The target is a Brevibacillus protein annotated as coproporphyrinogen III oxidase, or possibly one domain of it. The site of interest combines strands, loops and a short acidic stretch of helix, and includes both ends of the chain.

Target sequence: MGLTHEFYLTNFPALQETEDMIVLHDDLISYIWDSLNWLPTFNASTKEEHSGLHYHGITLIPKNSAPLFKSIILAWCSLFSLGPQTIELTGRYVIDGDGMGNYEKCFFSKDELVKTLSTLAELLDRVQDDNQCILHHGI

Starting minibinder, 69 residues: MSFKELFEKFKSEAREEFGNRFEISASKDDKYRYLTLEVKGRTYDIQVPAEEFEISLKRLHRNLRRLLN

Folding the sequences together gives this model.
Amino acid sequence: MGLTHEFYLTNFPALQETEDMIVLHDDLISYIWDSLNWLPTFNASTKEEHSGLHYHGITLIPKNSAPLFKSIILAWCSLFSLGPQTIELTGRYVIDGDGMGNYEKCFFSKDELVKTLSTLAELLDRVQDDNQCILHHGI
Amino acid sequence: MSFKELFEKFKSEAREEFGNRFEISASKDDKYRYLTLEVKGRTYDIQVPAEEFEISLKRLHRNLRRLLN
Repeated sequence: MGLTHEFYLTNFPALQETEDMIVLHDDLISYIWDSLNWLPTFNASTKEEHSGLHYHGITLIPKNSAPLFKSIILAWCSLFSLGPQTIELTGRYVIDGDGMGNYEKCFFSKDELVKTLSTLAELLDRVQDDNQCILHHGI
Repeated sequence: MSFKELFEKFKSEAREEFGNRFEISASKDDKYRYLTLEVKGRTYDIQVPAEEFEISLKRLHRNLRRLLN
């Protein structure tokens, strides 16, 4: 389990952490993780091809993947908009010291969740020049 | 700086800023560095390549600040 995922609008090859960025909670990224695996990406350090994000690492999301990423994010945004004011998501399965297991529950304000996803979609729209990309940091 | 020196520096700086609001331990092998962080009732298990340990500690401090502030 990680803490946060940072997404920066930046330029290749410098890949600087710019002011044009957004932070998403790990609980949210973990919930939608499988859909993010559909994105063609690169390891930002090695430049090797990857699918989706590096959970604890640095991911380069190229311009060509920005439209798919935006579409995925807006689909989740639309789905969460149908929910109640407080959205309960089922997280990871956790086994306690007695060997008994349960699923963690993660709670989001719908308005904050939708706003966060919308803001990420807007950031993705701003990937317009051939040298622009999204830099992702997970930790 | 060595693995131990980097980790102790991180702990000292984080302890000064956040007090006892977190607990952390670290271990390593040839390829990876492992961190176990406990904060706000949750446990976080972090695995990073050995080469990224120093930058990962700086990012971890930044994220602790976001989480605790």

Every structure and outcome here is a computed view of the interface, and none comes from a lab measurement. Each round changes the best design so far, called the template, and is compared with it.

## Round 1: L67A

Would you say L67A pushes the binder's predicted affinity up or down? Up, by a wide margin. The starting design has no reliable placement on the target, whereas this one settles with A67 just grazing target G2 and L3. Alanine adds so little contact that the gain may come from removing a leucine whose particular shape fits poorly. This design becomes the template.

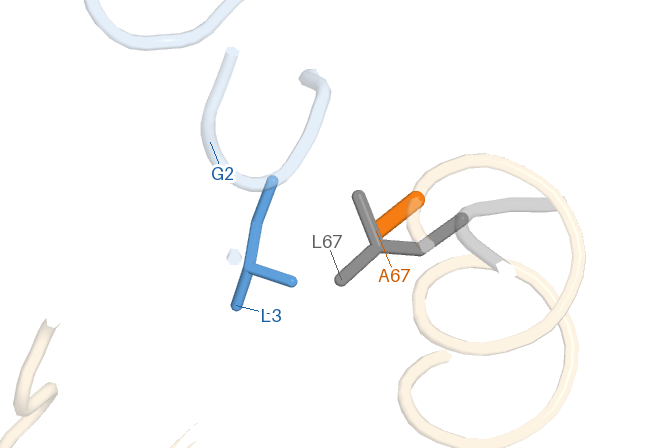
L67A beside target G2 and L3, with the old side chain gray, the new one orange and target residues blue. Here and below, any dashes link polar atoms that lie close in one sampled model; some don't hold up in repeat predictions, and the text doesn't count them.

## Round 2: R42D

Does R42D improve predicted binding, or is it a liability? It's a liability. On the binder's third strand, R42 forms a salt bridge with target D27, rests against E104 and hydrogen-bonds to the backbone of K105. Aspartate gives these up and puts a negative charge near target E104. This acidic patch seems to suit a long, positive side chain, and R42 stays.

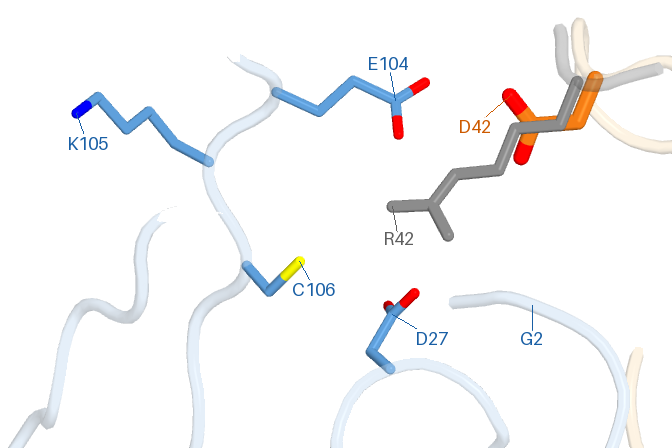
R42D with target D27, E104 and K105.

## Round 3: Y44E+E52D

What does Y44E+E52D do to the modelled strength of the complex? It weakens it. Y44, on the third strand, lies against target G2, L3 and I139 and hydrogen-bonds to the L3 backbone. Glutamate still touches target L3 and gains a salt bridge with R92, but loses the rest and sits near the acidic D26. On the binder's second helix, D52 preserves the hydrogen bond to target S45. Losing the aromatic ring is the likelier cause, though the pairing leaves that open. Neither change is kept.

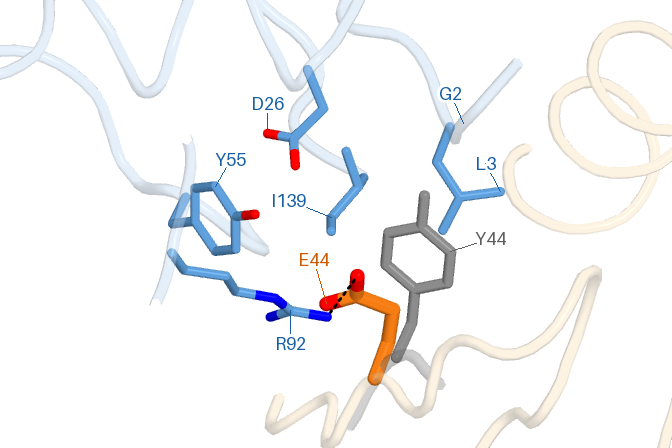
Y44E with target G2, L3, D26, R92 and I139.

## Round 4: R42L

Which way do you think R42L moves the computed affinity? Sharply down, so the template keeps R42. Leucine only brushes target R92 and E104, replacing neither the salt bridge to D27 nor the hydrogen bond to K105. Since an uncharged replacement also suffers, arginine's own interactions probably matter. The contacts don't explain why leucine fares worse than aspartate.

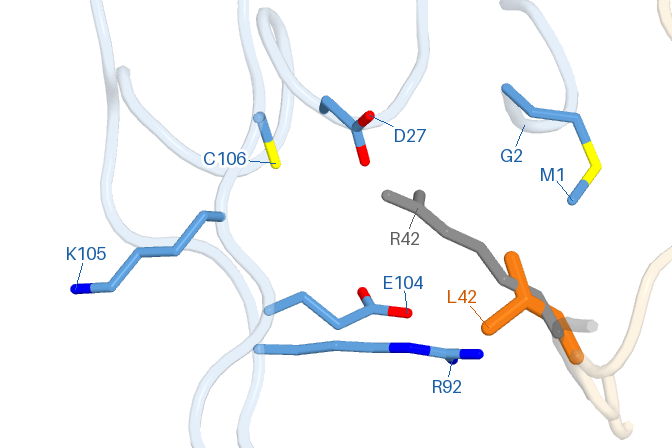
R42L with target D27, R92, E104 and K105.

## Round 5: T43Y+R59V

Is T43Y+R59V a help or a hindrance to predicted binding? A help, and both changes enter the template. Position 43, on the third strand, keeps its backbone hydrogen bond to target R92. On the second helix, R59 hydrogen-bonds to target H137 and the backbones of H56 and G138, while valine retains only the packing against H137. Meanwhile, binder E52 gains packing against target S45 and I58. A compact side chain may let the helix seat better, but neither change can be credited alone.

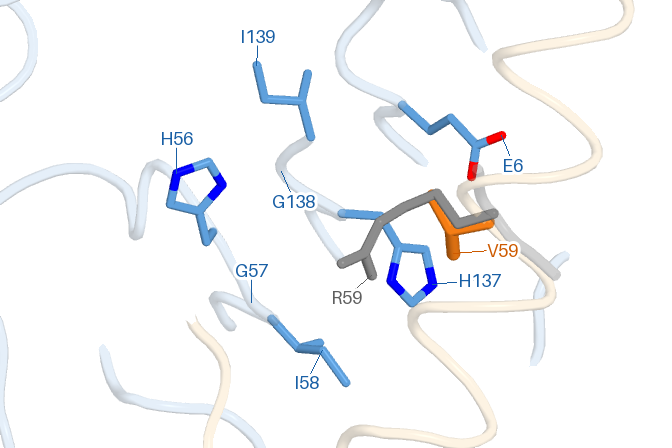
R59V with target H56, I58, H137 and G138.

## Round 6: P49L

How does P49L affect the expected strength of the complex? It strengthens it, and is carried forward. Proline at this third-strand position makes no lasting contact, while leucine lightly touches target N43, S45 and T46. Binder R66 also gains packing against target T4. With such light new contacts at position 49, relief from proline's backbone constraint may be part of the benefit.

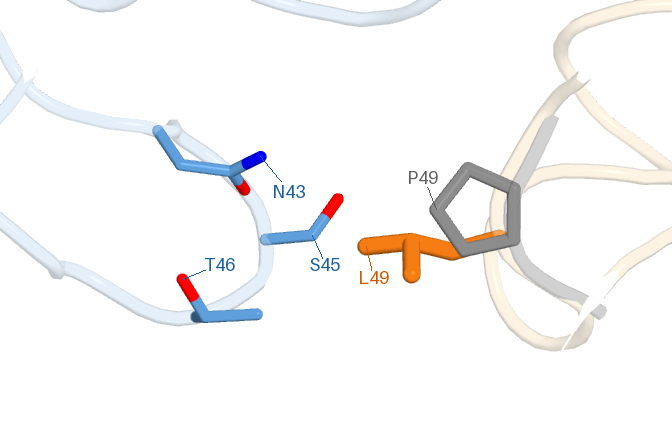
P49L with target N43, S45 and T46.

## Round 7: I46Y+Q47E

I'd welcome your opinion: does I46Y+Q47E raise or lower predicted affinity? It lowers it, and the template stands. On the third strand, I46 nestles against target H56 and I139. Tyrosine keeps both and reaches G2, while binder E47 turns a faint contact with target H56 into a backbone hydrogen bond. These added contacts don't explain the loss, though the larger, more polar tyrosine may fit less comfortably.

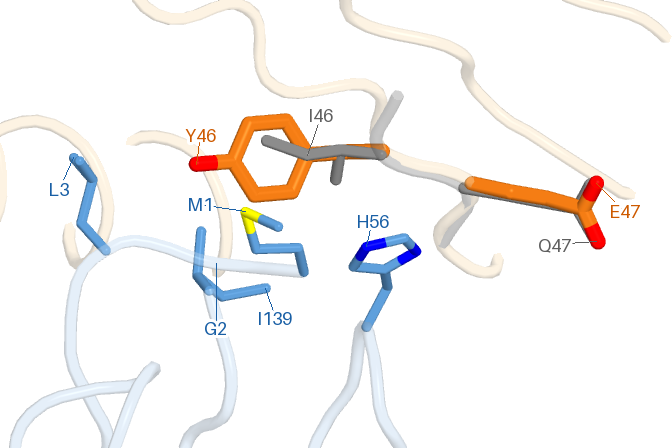
I46Y+Q47E with target G2, H56 and I139.

## Round 8: R66P

Does R66P benefit modelled binding, or harm it? It harms it badly and is dropped. From the second helix, R66 hydrogen-bonds to target T4, forms a salt bridge with E6 and lies against both, as well as V23. With proline, the binder no longer has a dependable placement. Proline cannot supply arginine's interactions and lacks the backbone NH that helices use, so it may also distort this segment.

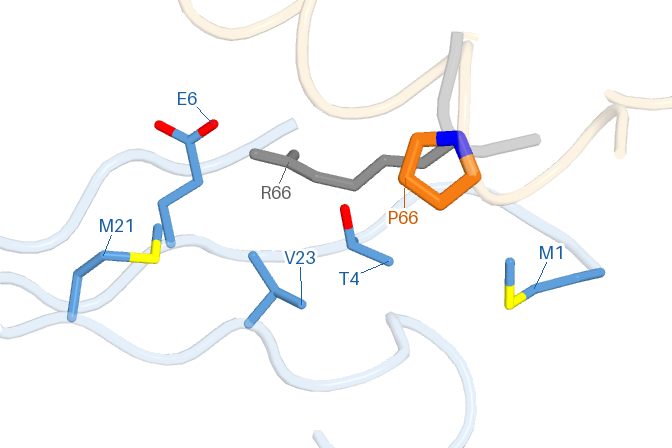
R66P laid onto the earlier design's pose, with target T4, E6 and V23.

## Round 9: Y43F

What does Y43F do to the computed stability of the complex? Nothing notable, so Y43 remains. In the current template, tyrosine only skims target R92, and phenylalanine makes a backbone hydrogen bond to it. That bond needs no particular side chain, and the tyrosine hydroxyl appears dispensable.

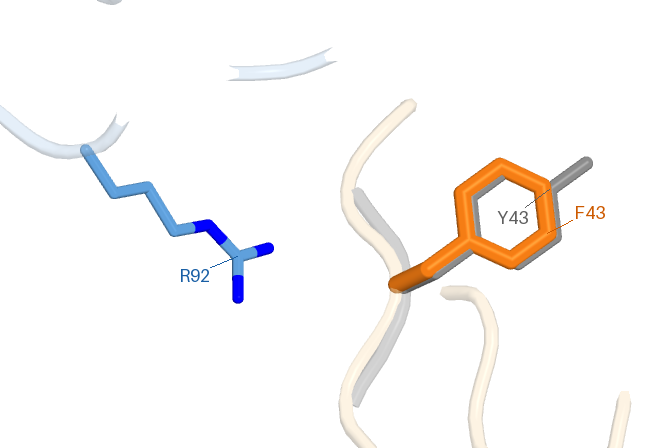
Y43F with target R92.

## Round 10: R65K

Would you guess that R65K sends predicted affinity up or down? Neither direction, it seems. At this second-helix position, neither arginine nor lysine holds a contact with the target, and the charge is unchanged. The template keeps R65.

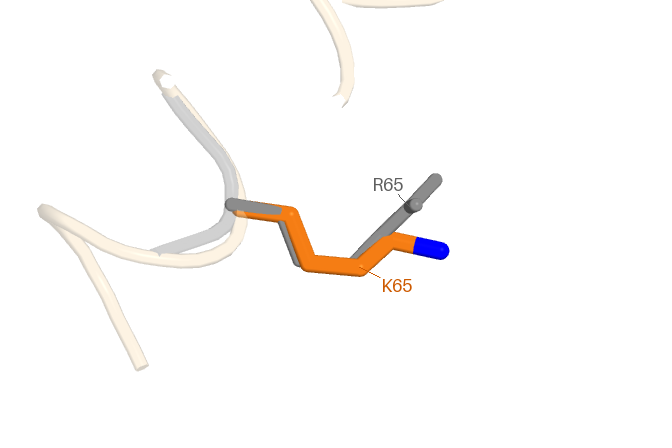
R65K, with no target residue close enough to be drawn.

## Round 11: K40G

Is K40G an asset or a liability for modelled binding? Neither; it's neutral and is not adopted. Lysine in this binder loop scarcely reaches target M1, and the same goes for glycine, so the side chain probably contributes little.

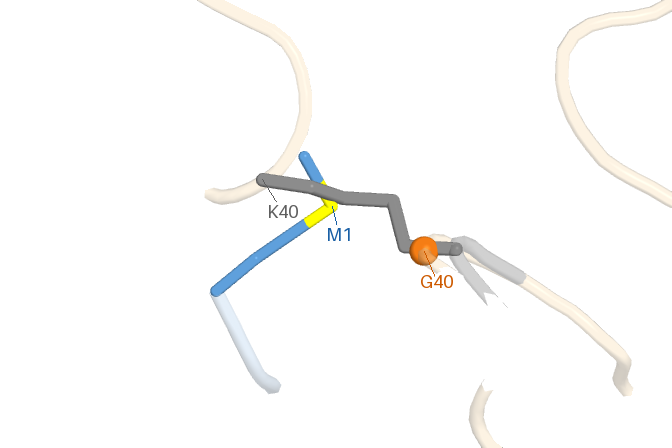
K40G with target M1.

## Round 12: A67I

What happens to the predicted strength of the complex with A67I? Very little, and A67 stays. Isoleucine turns alanine's glancing contact with target G2 and L3 into fuller packing, without evident benefit. It is as large as the original leucine, so size alone cannot explain round 1. Side-chain shape is a more plausible reason.

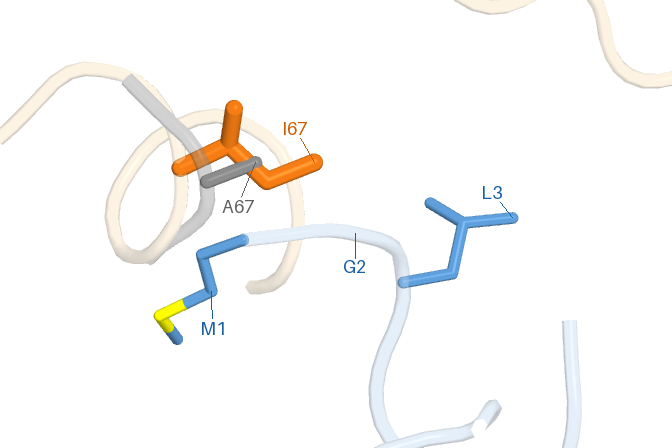
A67I with target M1, G2 and L3.

## Round 13: R66K

In your view, does R66K lift or reduce the expected affinity? It reduces it, so R66 is retained. Lysine preserves the hydrogen bond to target T4 and the salt bridge with E6, but loses the packing against those residues and V23. Binder I46 also loses its contact with target I139. Positive charge alone seems insufficient here, perhaps because arginine's broad, flat tip also supplies packing surface.

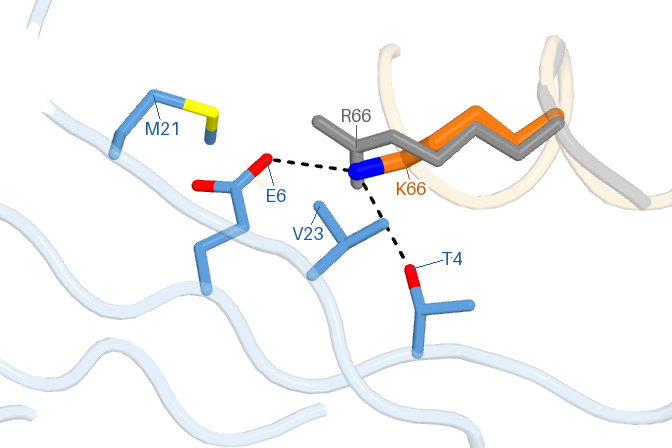
R66K with target T4, E6, M21 and V23.

## Round 14: E51M+A67I

Does E51M+A67I make computed binding better or worse? It leaves it about level, and neither change is kept. On the second helix, E51 brushes target S45 and T46, while methionine settles against S45. Isoleucine again sits more snugly than alanine against target G2 and L3. Extra packing at these spots appears to earn little.

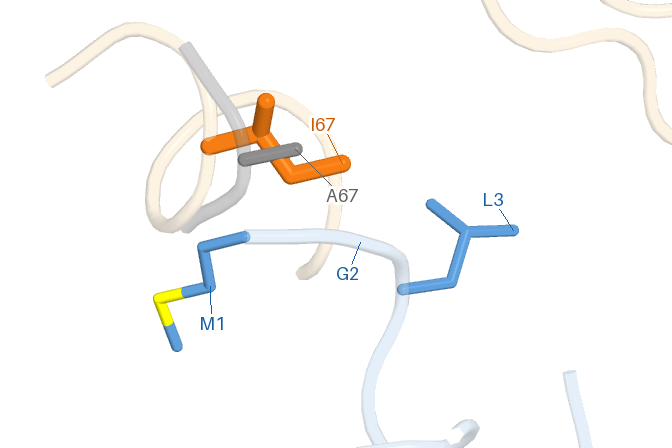
A67I with target M1, G2 and L3.

## Round 15: D45S+I55E

What effect does D45S+I55E have on the modelled strength of the complex? It weakens it, leaving the template unchanged. On the third strand, serine preserves aspartate's backbone hydrogen bond to target H56. On the second helix, I55 lightly touches target E17, I58 and H137, whereas glutamate presses against H137 and brings a negative charge near E17. Packing is also lost between binder E52 and target I58, and between binder R66 and target T4. Repulsion is a reasonable suspect, but D45S may contribute.

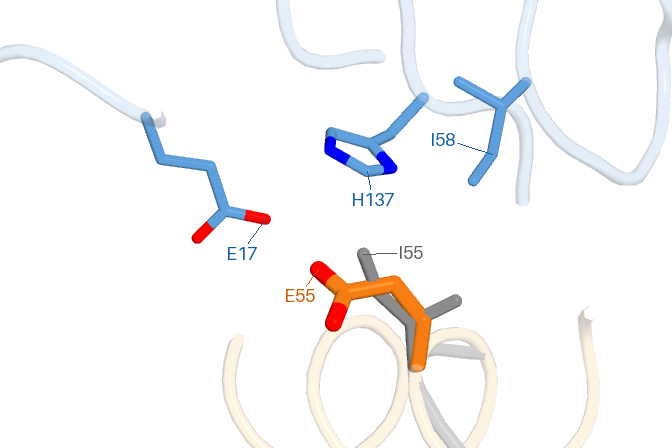
I55E with target E17, I58 and H137.

## Round 16: I46Q

Do you suppose I46Q drives predicted affinity up or down? Down, so I46 stays. Glutamine meets target H56 and I139 just as isoleucine does, so the contacts alone give no reason. Together with round 7, this suggests that a compact, nonpolar side chain best suits the histidine ring and hydrophobic isoleucine of the target.

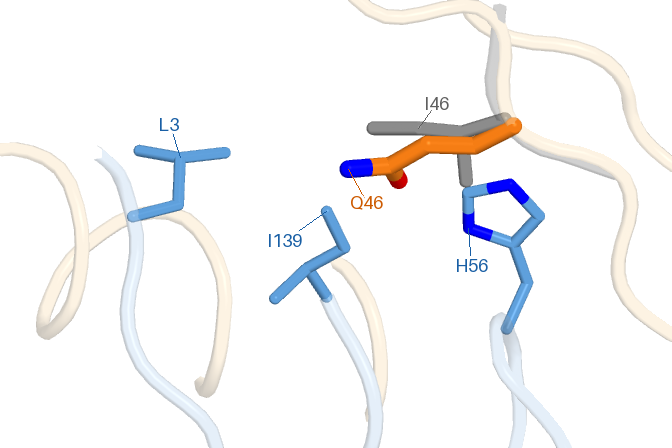
I46Q with target L3, H56 and I139.

## Round 17: Q47D

Does Q47D aid predicted binding, or detract from it? Neither, and Q47 remains. Both side chains merely graze target H56. Tolerance of an acid here hints that I46Y is the costly change in round 7, although aspartate is an imperfect stand-in for glutamate.

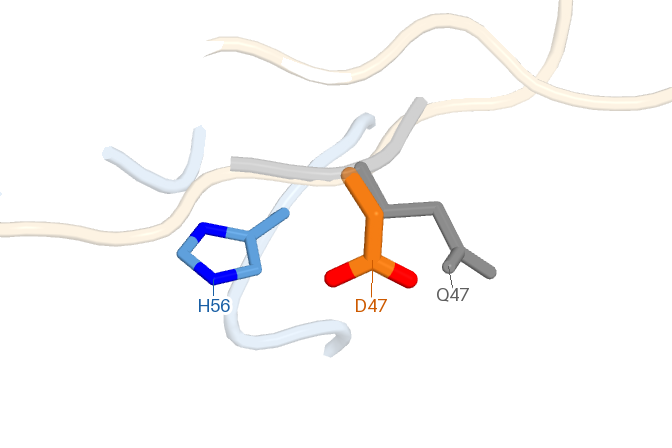
Q47D with target H56.

## The resulting design

The best design carries T43Y+P49L+R59V+L67A. It is predicted to bind far better than the start, and its interface is modelled with confidence.

Final sequence: MSFKELFEKFKSEAREEFGNRFEISASKDDKYRYLTLEVKGRYYDIQVLAEEFEISLKVLHRNLRRALN

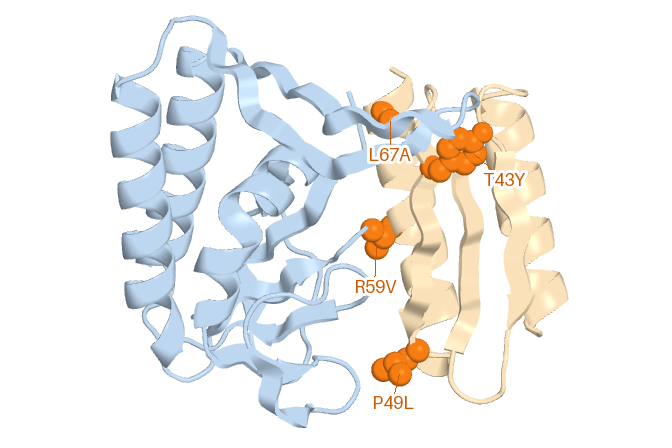
The whole final complex, with the target pale blue, the binder pale orange and side chains that differ from the start as orange spheres.

## What this target wants from a binder

The predictions favor a strand and a helix that combine positive charges facing the target's acids with nonpolar packing near its chain ends. On the strand, R42 pairs with target D27 and E104, aromatic Y44 covers target L3 and I139, and nonpolar I46 meets target H56 and I139. Binder V48 also rests against target H56, and binder D45 makes a backbone hydrogen bond with it.

On the helix, arginine is favored even over lysine at position 66, facing target T4, E6 and V23. Binder R62 forms salt bridges with target E6 and E17, and binder N63 hydrogen-bonds to target T4, though no round tests either position. Binder E52 engages target S45 and I58, and compact V59 lies against target H137. Leucine is favored over proline at binder position 49, and alanine or isoleucine over leucine at 67.

The predictions argue against replacing R42 or R66, especially with leucine at 42 or proline at 66, and against a polar residue at 46. Less certainly, because the evidence comes from paired changes, they disfavor acids at 44 and 55, near target D26 and E17. Binder positions 40, 43, 47, 51 and 65 appear to allow some freedom.